Q: The target is an isochorismatase-like domain-containing protein from Sordariomycetes: MRSLHIILGALSAYLGASVVGATPSFPSRNIPSLSLSPPLPTQKMPRNETVRPNQPAYYGPSQTALLVMDYLNMLVDMMADQERQTLIDSVNLLLATARENKVPIIHCLIDTSINPPPTSKIYEQWFTVNKPALEANPELAEEYHEFAPPGNITGRLESVSHRLPGPRSAFINKGLLPFLRENLGVKSLILGGIGTSGVVLGTAVQGTDEDFIVTVVEDAVWDPNAQVNQDLLNVVFPVSAWVASTEEAVGYMKRD

The starting design is a 63-residue minibinder: MEPVASQEVIKMAHRGDPDLTKLSEKVKDGLTYTKYLDKNGNEYLVITDEDGNMFAIRITPDE

The predicted pose of the binder on its target:
């Protein structure tokens, strides 16, 4: 059996560690007084009149998609039992809710049959560590079995997006953006994934840059550095995106 | 027969698996849209970008 050392070394290619050892000073209460909301329009709206178009609650299930990202067996297996169970319960509830309410689900995963480019920082580690380990045990890079799409789901409701090793954002697969906009008509994204500083951060930033409403589900993300996970959720994501509980995210996907 | 999972379709497309038959292919805006047929008669749309990243959707008739 290959040792945990080799598996952990292989995992660095998929995990983000964007800021290690830095403690941001972010005095949220000292920001100068700003009007963060435009004036409400005088146009009469139905039940969401006070909800703004920059909020996830403004968009219903038909304009929302759930992205479940890099829930690979090797990453899920790194988590301590209690953390893992909390994440599994959250993601299962998100998936069940999306399936019940016909909210599209995109499974964003890594394509291990493609090599990273020579410009990737992980290039040498890929060929010396990651690729041999995955050839010996391909299941390590498979999606965690409870999250996998059912065999009978078809079409736009549940699909799979693969990206090459190295890049973090799900949007690196250039098919994702036109599928979300042109085929699905989606305006709001609900994100879950591992790691919080990797695929989640990359996708959240690029998603907001592409003018999506982005919501990160706090119990559906994990990072091996617990401080990095908390700083991302408390400080970084709220600047341009939303952070929600599992129950709040479930609410955004339910039909009214 | 059960359809081939979308993740397996991507692996089959990469290796040129003979059990996955190319039905058509179209390029639009730098993306390649390829329709495939598996041995059980199921159809798939695979969208491939210039880096080889694949996005797979199982097609039903009229989708």
């Amino acid at each position: 059996m290959r040792s945990l050392h080799i598996i952990l070394g292989a995992l660095s290619a998929y995990l983000g560690a964007s800021v290690v050892g830095a403690t941001p000073s972010f005095p949220s209460r000292n920001i100068p007084s700003l009007s963060l909301s435009p004036p409400l329009p005088t146009q009469k709206m139905p039940r969401n009149e006070t909800v703004r178009p920059n909020q996830p609650a403004y968009y219903g299930p038909s304009q929302t998609a759930l992205l479940v990202m890099d829930y690979l067996n090797m990453l899920v297996d790194m988590m301590a039992d209690q953390e893992r169970q909390t994440l599994i319960d959250s993601v299962n509830l998100l998936l069940a809710t999306a399936r019940e309410n016909k909210v599209p689900i995109i499974h964003c995963l890594i394509d291990t049959s493609i090599n990273p480019p020579p410009t990737s920082k992980i290039y040498e580690q890929w060929f010396t560590v990651n690729k041999p380990a995955l050839e010996a045990n391909p299941e390590l890079a498979e999606e965690y079995h409870e999250f996998a799409p059912p065999g009978n789901i078809t079409g736009r409701l549940e699909s799979v997006s693969h990206r090459l090793p190295g890049p973090r954002s799900a949007f690196i697969n250039k098919g994702l953006l036109p599928f979300l906009r042109e085929n699905l008509g989606v305006k709001s994204l609900i994100l879950g994934g591992i790691g919080t500083s990797g695929v989640v951060l990359g996708t959240a930033v690029q998603g907001t840059d592409e003018d999506f409403i982005v919501t990160v589900v706090e119990d559906a993300v994990w990072d091996p550095n617990a401080q990095v996970n908390q700083d991302l959720l408390n400080v970084v994501f709220p600047v341009s995106a939303w952070v929600a509980s599992t129950e709040e995210a479930v609410g955004y996907m339910k039909r009214d | 027969m059960e359809p081939v999972a979308s993740q397996e379709v991507i692996k089959m497309a990469h290796r040129g698996d003979p059990d996955l038959t190319k039905l058509s292919e179209k390029v639009k805006d730098g993306l390649t849209y390829t329709k495939y047929l598996d041995k059980n008669g199921n159809e798939y749309l695979v969208i491939t970008d210039e880096d080889g990243n694949m996005f797979a959707i199982r097609i039903t008739p009229d989708e």

How does it sit on the target?

A: All structures and binding outcomes here come from computation, not measurement. The binder's fourth strand pairs with a target strand, Met54 and Ala56 making backbone hydrogen bonds to the target's His162 and Val160. The binder's first helix lies against those same target residues, while its Asp49, Glu50 and Asp51 gather around the target's Lys174.

Q: What happens on changing binder histidine 14 to phenylalanine and glutamate 63 to aspartate?

A: His14, in the first helix, hydrogen-bonds to target Asp111 and rests against Ile114, while the terminal Glu63 only grazes target Thr154. The modelled interaction gets much weaker. Phe14 meets target Ser113 instead, and Asp63 stays peripheral. A bulky nonpolar ring may suit this partly polar patch poorly, though the two changes are not separated.

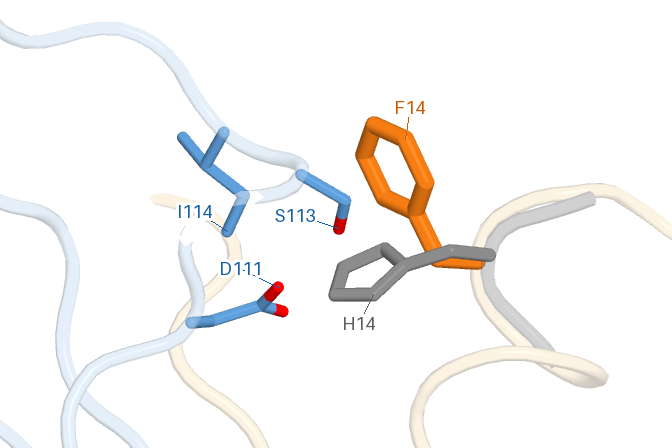
Histidine 14 to phenylalanine near target Asp111, Ser113 and Ile114, with the old side chain gray, the new one orange and target residues blue. In every panel, a dashed line is a polar contact in that particular model; the discussion ignores those that don't recur across predictions.

Q: What about glutamine 7 to serine with isoleucine 57 to arginine?

A: Gln7, in the helix, leans on target His162, and Ile57, in the fourth strand, contacts target Gly155 and Phe179. The pair is expected to help and becomes the running best. Ser7 hydrogen-bonds to His162, and Arg57 lies along target Arg156, Ser159 and Phe179, although binder Arg58 loses a hydrogen bond to target Gly151. Either change could supply the gain.

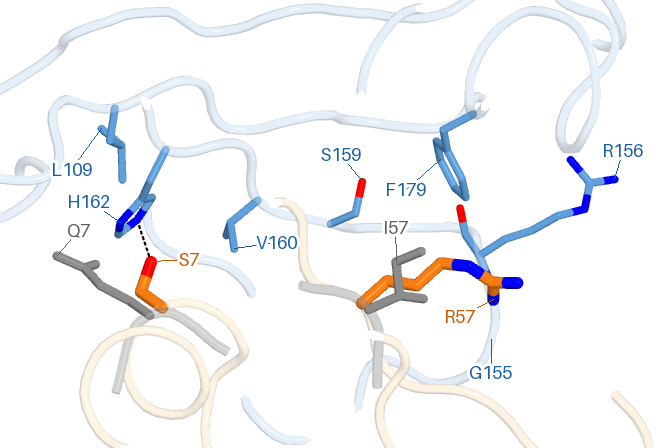
Glutamine 7 to serine and isoleucine 57 to arginine, with target Arg156, Ser159, His162 and Phe179.

Q: With those kept, how does leucine 31 to tyrosine fare?

A: Leu31, in the second strand, sits against target Lys174. This design is strongly disfavored by the calculation. Tyr31 keeps that contact and adds a hydrogen bond to the lysine's backbone, while binder Glu50 stops nestling against the lysine. With other contacts gained elsewhere, the interface offers no clear explanation for so large a drop.

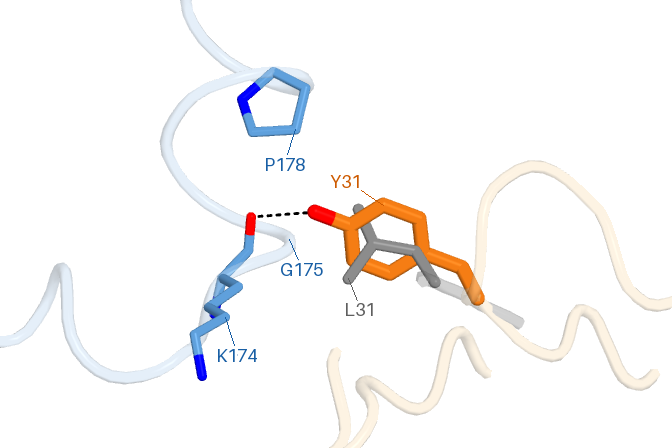
Leucine 31 to tyrosine beside target Lys174, Gly175 and Pro178.

Q: And isoleucine 10 to serine?

A: Ile10 extends from the helix onto target His162. By the model, the design is far less likely to bind. Ser10 hardly reaches His162, binder Ser7 loses its hydrogen bond there, and binder His14 lets go of target Asp111 and Ile114. The larger hydrophobic side chain probably helps seat the whole helix.

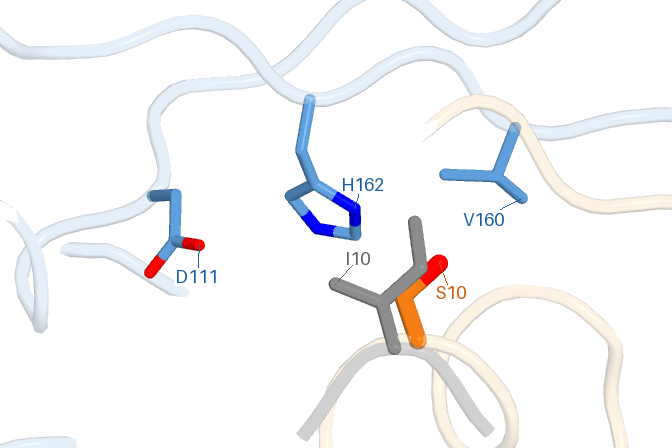
Isoleucine 10 to serine, with target Asp111, Val160 and His162.

Q: What does phenylalanine 55 to leucine do?

A: Phe55, in the fourth strand, touches target Ile106, Ser159, Ser161 and Phe179. The modelled interaction gets stronger, and Leu55 joins the running best. It fits among target Ser161, Leu176 and Phe179, while binder Leu31 now reaches target Gly175 and binder Ile47 reaches Phe179. The Ser7 hydrogen bond is lost. A smaller hydrophobic residue may let the neighboring strands settle closer.

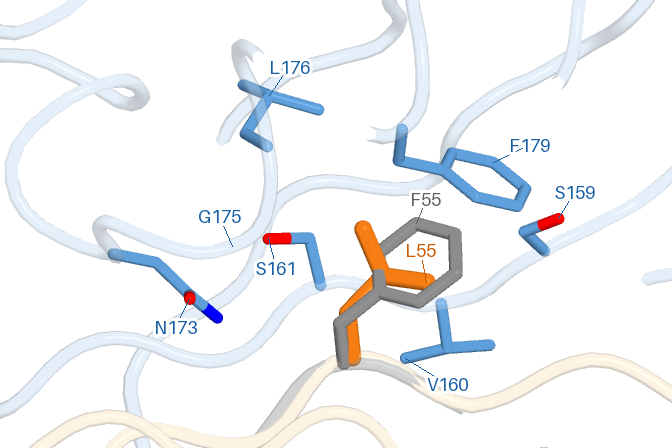
Phenylalanine 55 to leucine among target Ser161, Leu176 and Phe179.

Q: From there, what about arginine 57 to serine?

A: Arg57 now lies against target Ser159 and Phe179. Serine is predicted to be tolerated, with no real gain, so arginine stays. Ser57 hydrogen-bonds to Ser159 and still touches Phe179, suggesting that neither length nor positive charge is essential here.

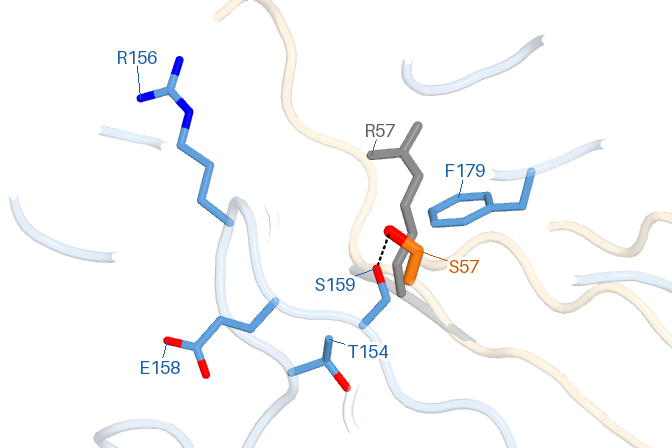
Arginine 57 to serine near target Ser159 and Phe179.

Q: How about aspartate 49 to threonine together with arginine 58 to threonine?

A: Asp49, in the third strand, rests on target Lys174 and hydrogen-bonds to its backbone. Arg58, in the fourth, only skims target Thr154, Gly155 and Arg156. The combination is predicted to be very damaging. Thr49 touches target Asn173 and Lys174 without that hydrogen bond, and Thr58 remains marginal. Lys174 also loses its contact with binder Leu31 and its salt bridges to Glu50 and Asp51. That disruption is a plausible cause, though a contribution from position 58 cannot be excluded.

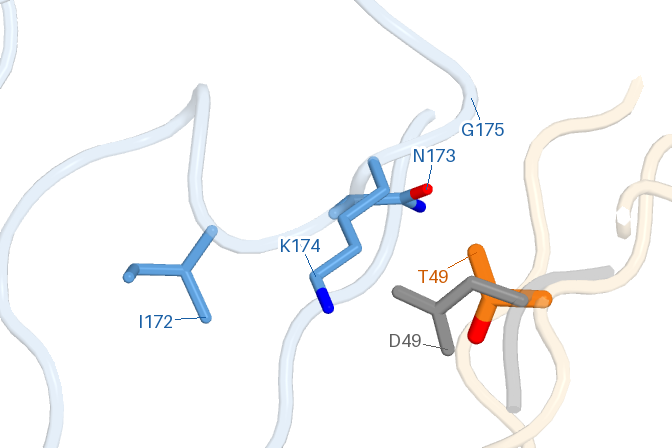
Aspartate 49 to threonine beside target Asn173 and Lys174.

Q: What if isoleucine 10 to serine is paired with aspartate 49 to glutamate?

A: In the running best, Ile10 covers target Val160 and His162, and Asp49 holds the backbone of target Lys174. The calculation heavily disfavors this design. Ser10 makes little contact, and binder His14 loses its bond to target Asp111. Glu49 preserves the backbone hydrogen bond, yet the Glu50 and Asp51 salt bridges vanish, perhaps because the longer side chain shifts their loop. Ser10 is already predicted to hurt alone, so glutamate's share is unclear.

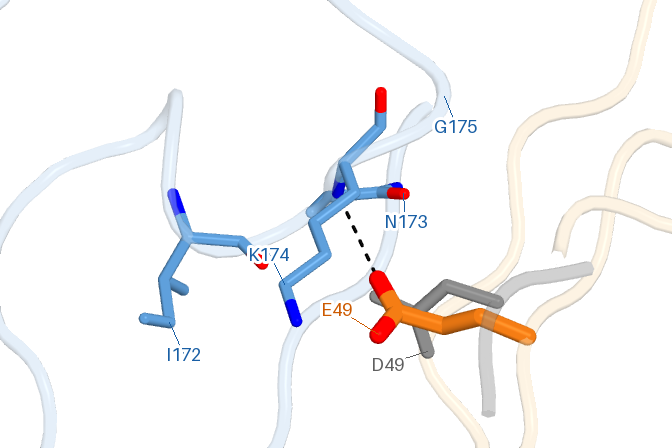
Aspartate 49 to glutamate, with target Asn173, Lys174 and Gly175.

Q: And arginine 57 to methionine?

A: Arginine's partners are target Ser159 and Phe179. The modelled interaction is essentially unchanged, and the running best stands. Met57 keeps both partners and adds target Arg156. Binder Arg58 gains a backbone hydrogen bond to target Gly155, while binder Ile47 slips off Phe179. An uncharged, flexible chain seems to serve equally well.

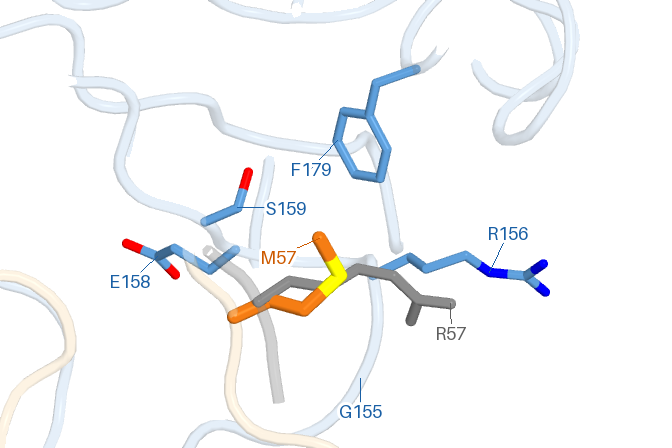
Arginine 57 to methionine alongside target Arg156, Ser159 and Phe179.

Q: What comes of isoleucine 10 to valine with histidine 14 to glutamate?

A: Ile10 spans target Val160 and His162, and His14 engages target Asp111 and Ile114. Together the changes are expected to hurt. Val10 retains only His162, while Glu14 hydrogen-bonds to target Ser113 but brings its negative charge close to Asp111. From this design alone, either lost hydrophobic contact or repulsion could be responsible.

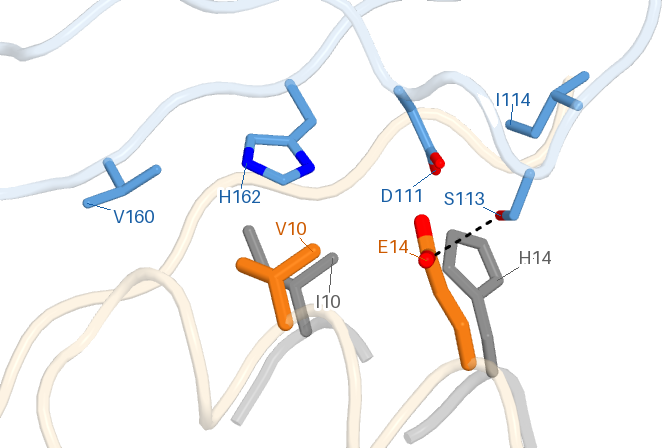
Isoleucine 10 to valine and histidine 14 to glutamate, with target Asp111, Ser113, Val160 and His162.

Q: What about histidine 14 to glutamate by itself?

A: This replaces the same contacts with target Asp111 and Ile114. By the model, the design is about as likely to bind as the running best, which keeps histidine. The new bond to target Ser113 may offset the like charge nearby. The preceding loss therefore points to Val10, at least in that pairing, and suggests that even one carbon matters at position 10.

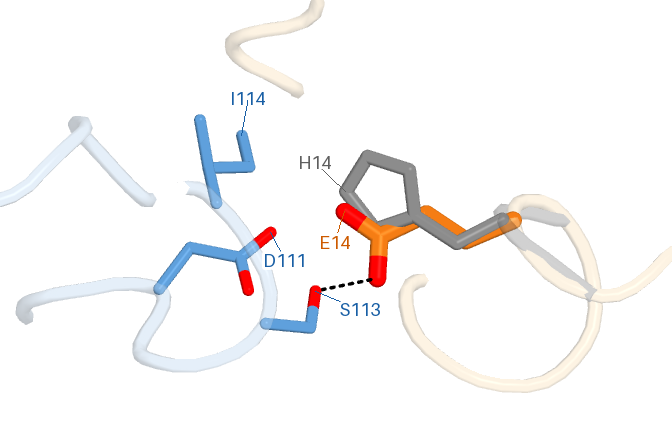
Histidine 14 to glutamate near target Asp111, Ser113 and Ile114.

Q: How do aspartate 49 to alanine and arginine 57 to lysine fare?

A: Asp49 bonds to the backbone of target Lys174, and Arg57 meets target Ser159 and Phe179. The modelled interaction gets weaker. Ala49 scarcely contacts the target, and the Glu50 and Asp51 salt bridges disappear again. Lys57 keeps arginine's contacts and bonds to the backbone of target Arg156. Given the tolerance at position 57, alanine is the likelier cause, though it is not isolated.

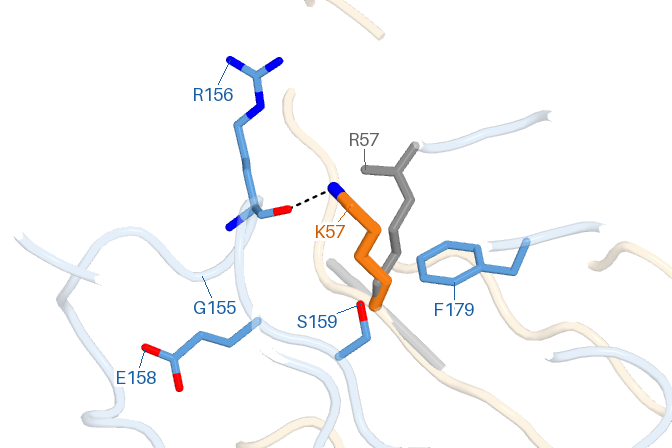
Arginine 57 to lysine, with target Arg156, Ser159 and Phe179.

Q: What does serine 6 to leucine do?

A: Ser6, in the helix, touches target Val160. The change is predicted to be advantageous and is carried into the running best. Leu6 covers both Ser159 and Val160 of the target, and binder Ser7 regains its hydrogen bond to target His162. The larger nonpolar side chain probably fills the space between helix and target strand more fully.

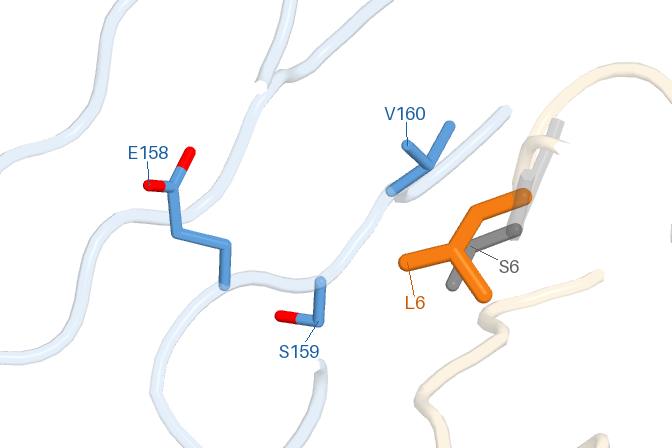
Serine 6 to leucine beside target Glu158, Ser159 and Val160.

Q: And glutamate 2 to glycine with aspartate 51 to asparagine?

A: Both are in loops. Glu2 has no consistent partner on the target, while Asp51 forms a salt bridge with target Lys174. The calculation is indifferent to the pair, which is not kept. Gly2 remains unengaged, and Asn51 gives up the bridge and just brushes target Ile114. That particular salt bridge appears dispensable.

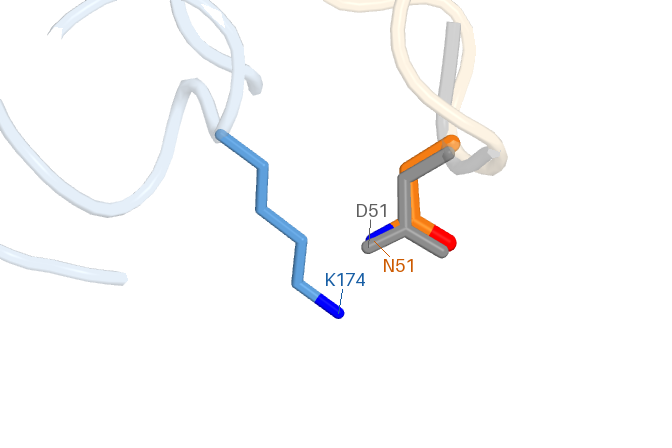
Aspartate 51 to asparagine near target Lys174.

Q: What about leucine 55 to tyrosine with arginine 57 to isoleucine?

A: Leu55 sits among target Ser161, Leu176 and Phe179, with Arg57 against target Ser159 and Phe179. The model makes this design less likely to bind, and places the binder differently. Tyr55 lies against target Lys174 and Gly175, and Ile57 keeps only Phe179. Tyrosine may be too large or polar for leucine's site, but paired changes and a shifted binder leave that uncertain.

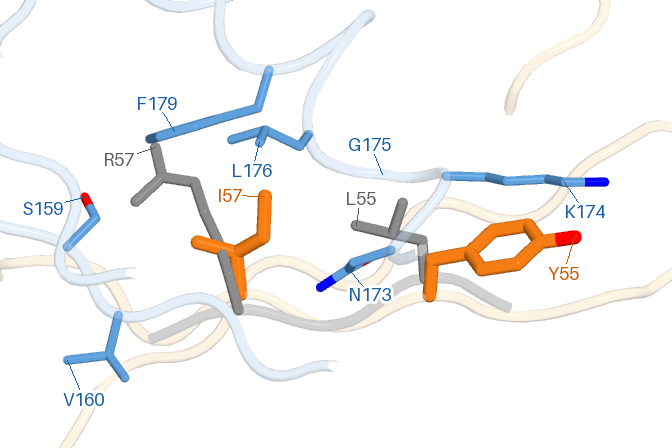
Leucine 55 to tyrosine and arginine 57 to isoleucine near target Lys174, Gly175 and Phe179, with the old binder laid onto the new pose.

Q: Which design comes out best overall?

A: It carries serine 6 to leucine, glutamine 7 to serine, phenylalanine 55 to leucine and isoleucine 57 to arginine. Its modelled interaction is much stronger than the starting design's, and its interface is predicted with confidence.

Its sequence is: MEPVALSEVIKMAHRGDPDLTKLSEKVKDGLTYTKYLDKNGNEYLVITDEDGNMLARRITPDE

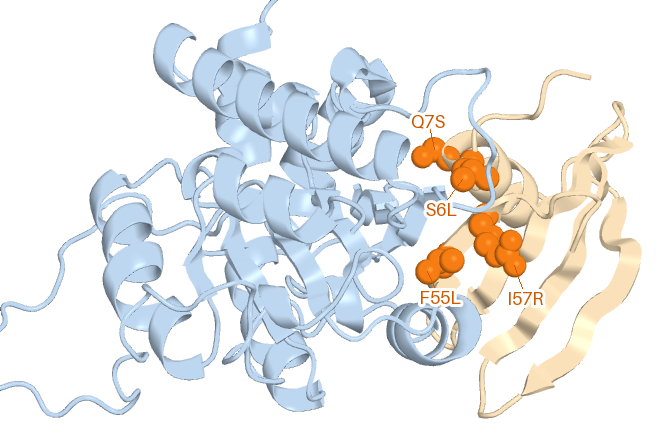
The whole final complex, with the target pale blue, the binder pale orange and side chains that differ from the start as orange spheres.

Q: What does this target want from a binder?

A: The predictions favor a strand paired with the target's Val160 and His162, backed by a helix with substantial aliphatic side chains, Leu6 and Ile10. They prefer leucine to phenylalanine at binder position 55, facing target Leu176 and Phe179. Around target Lys174 they favor binder Leu31 and Asp49, and every design replacing that aspartate loses the neighboring salt bridges.

There is more freedom elsewhere in the binder: position 57 accepts arginine, serine or methionine, position 14 histidine or glutamate, and position 51 aspartate or asparagine. The predictions argue against shortening Ile10 or putting tyrosine at 31. Less certainly, because those changes come in pairs, they also discourage replacing Asp49, or placing phenylalanine at 14 or tyrosine at 55.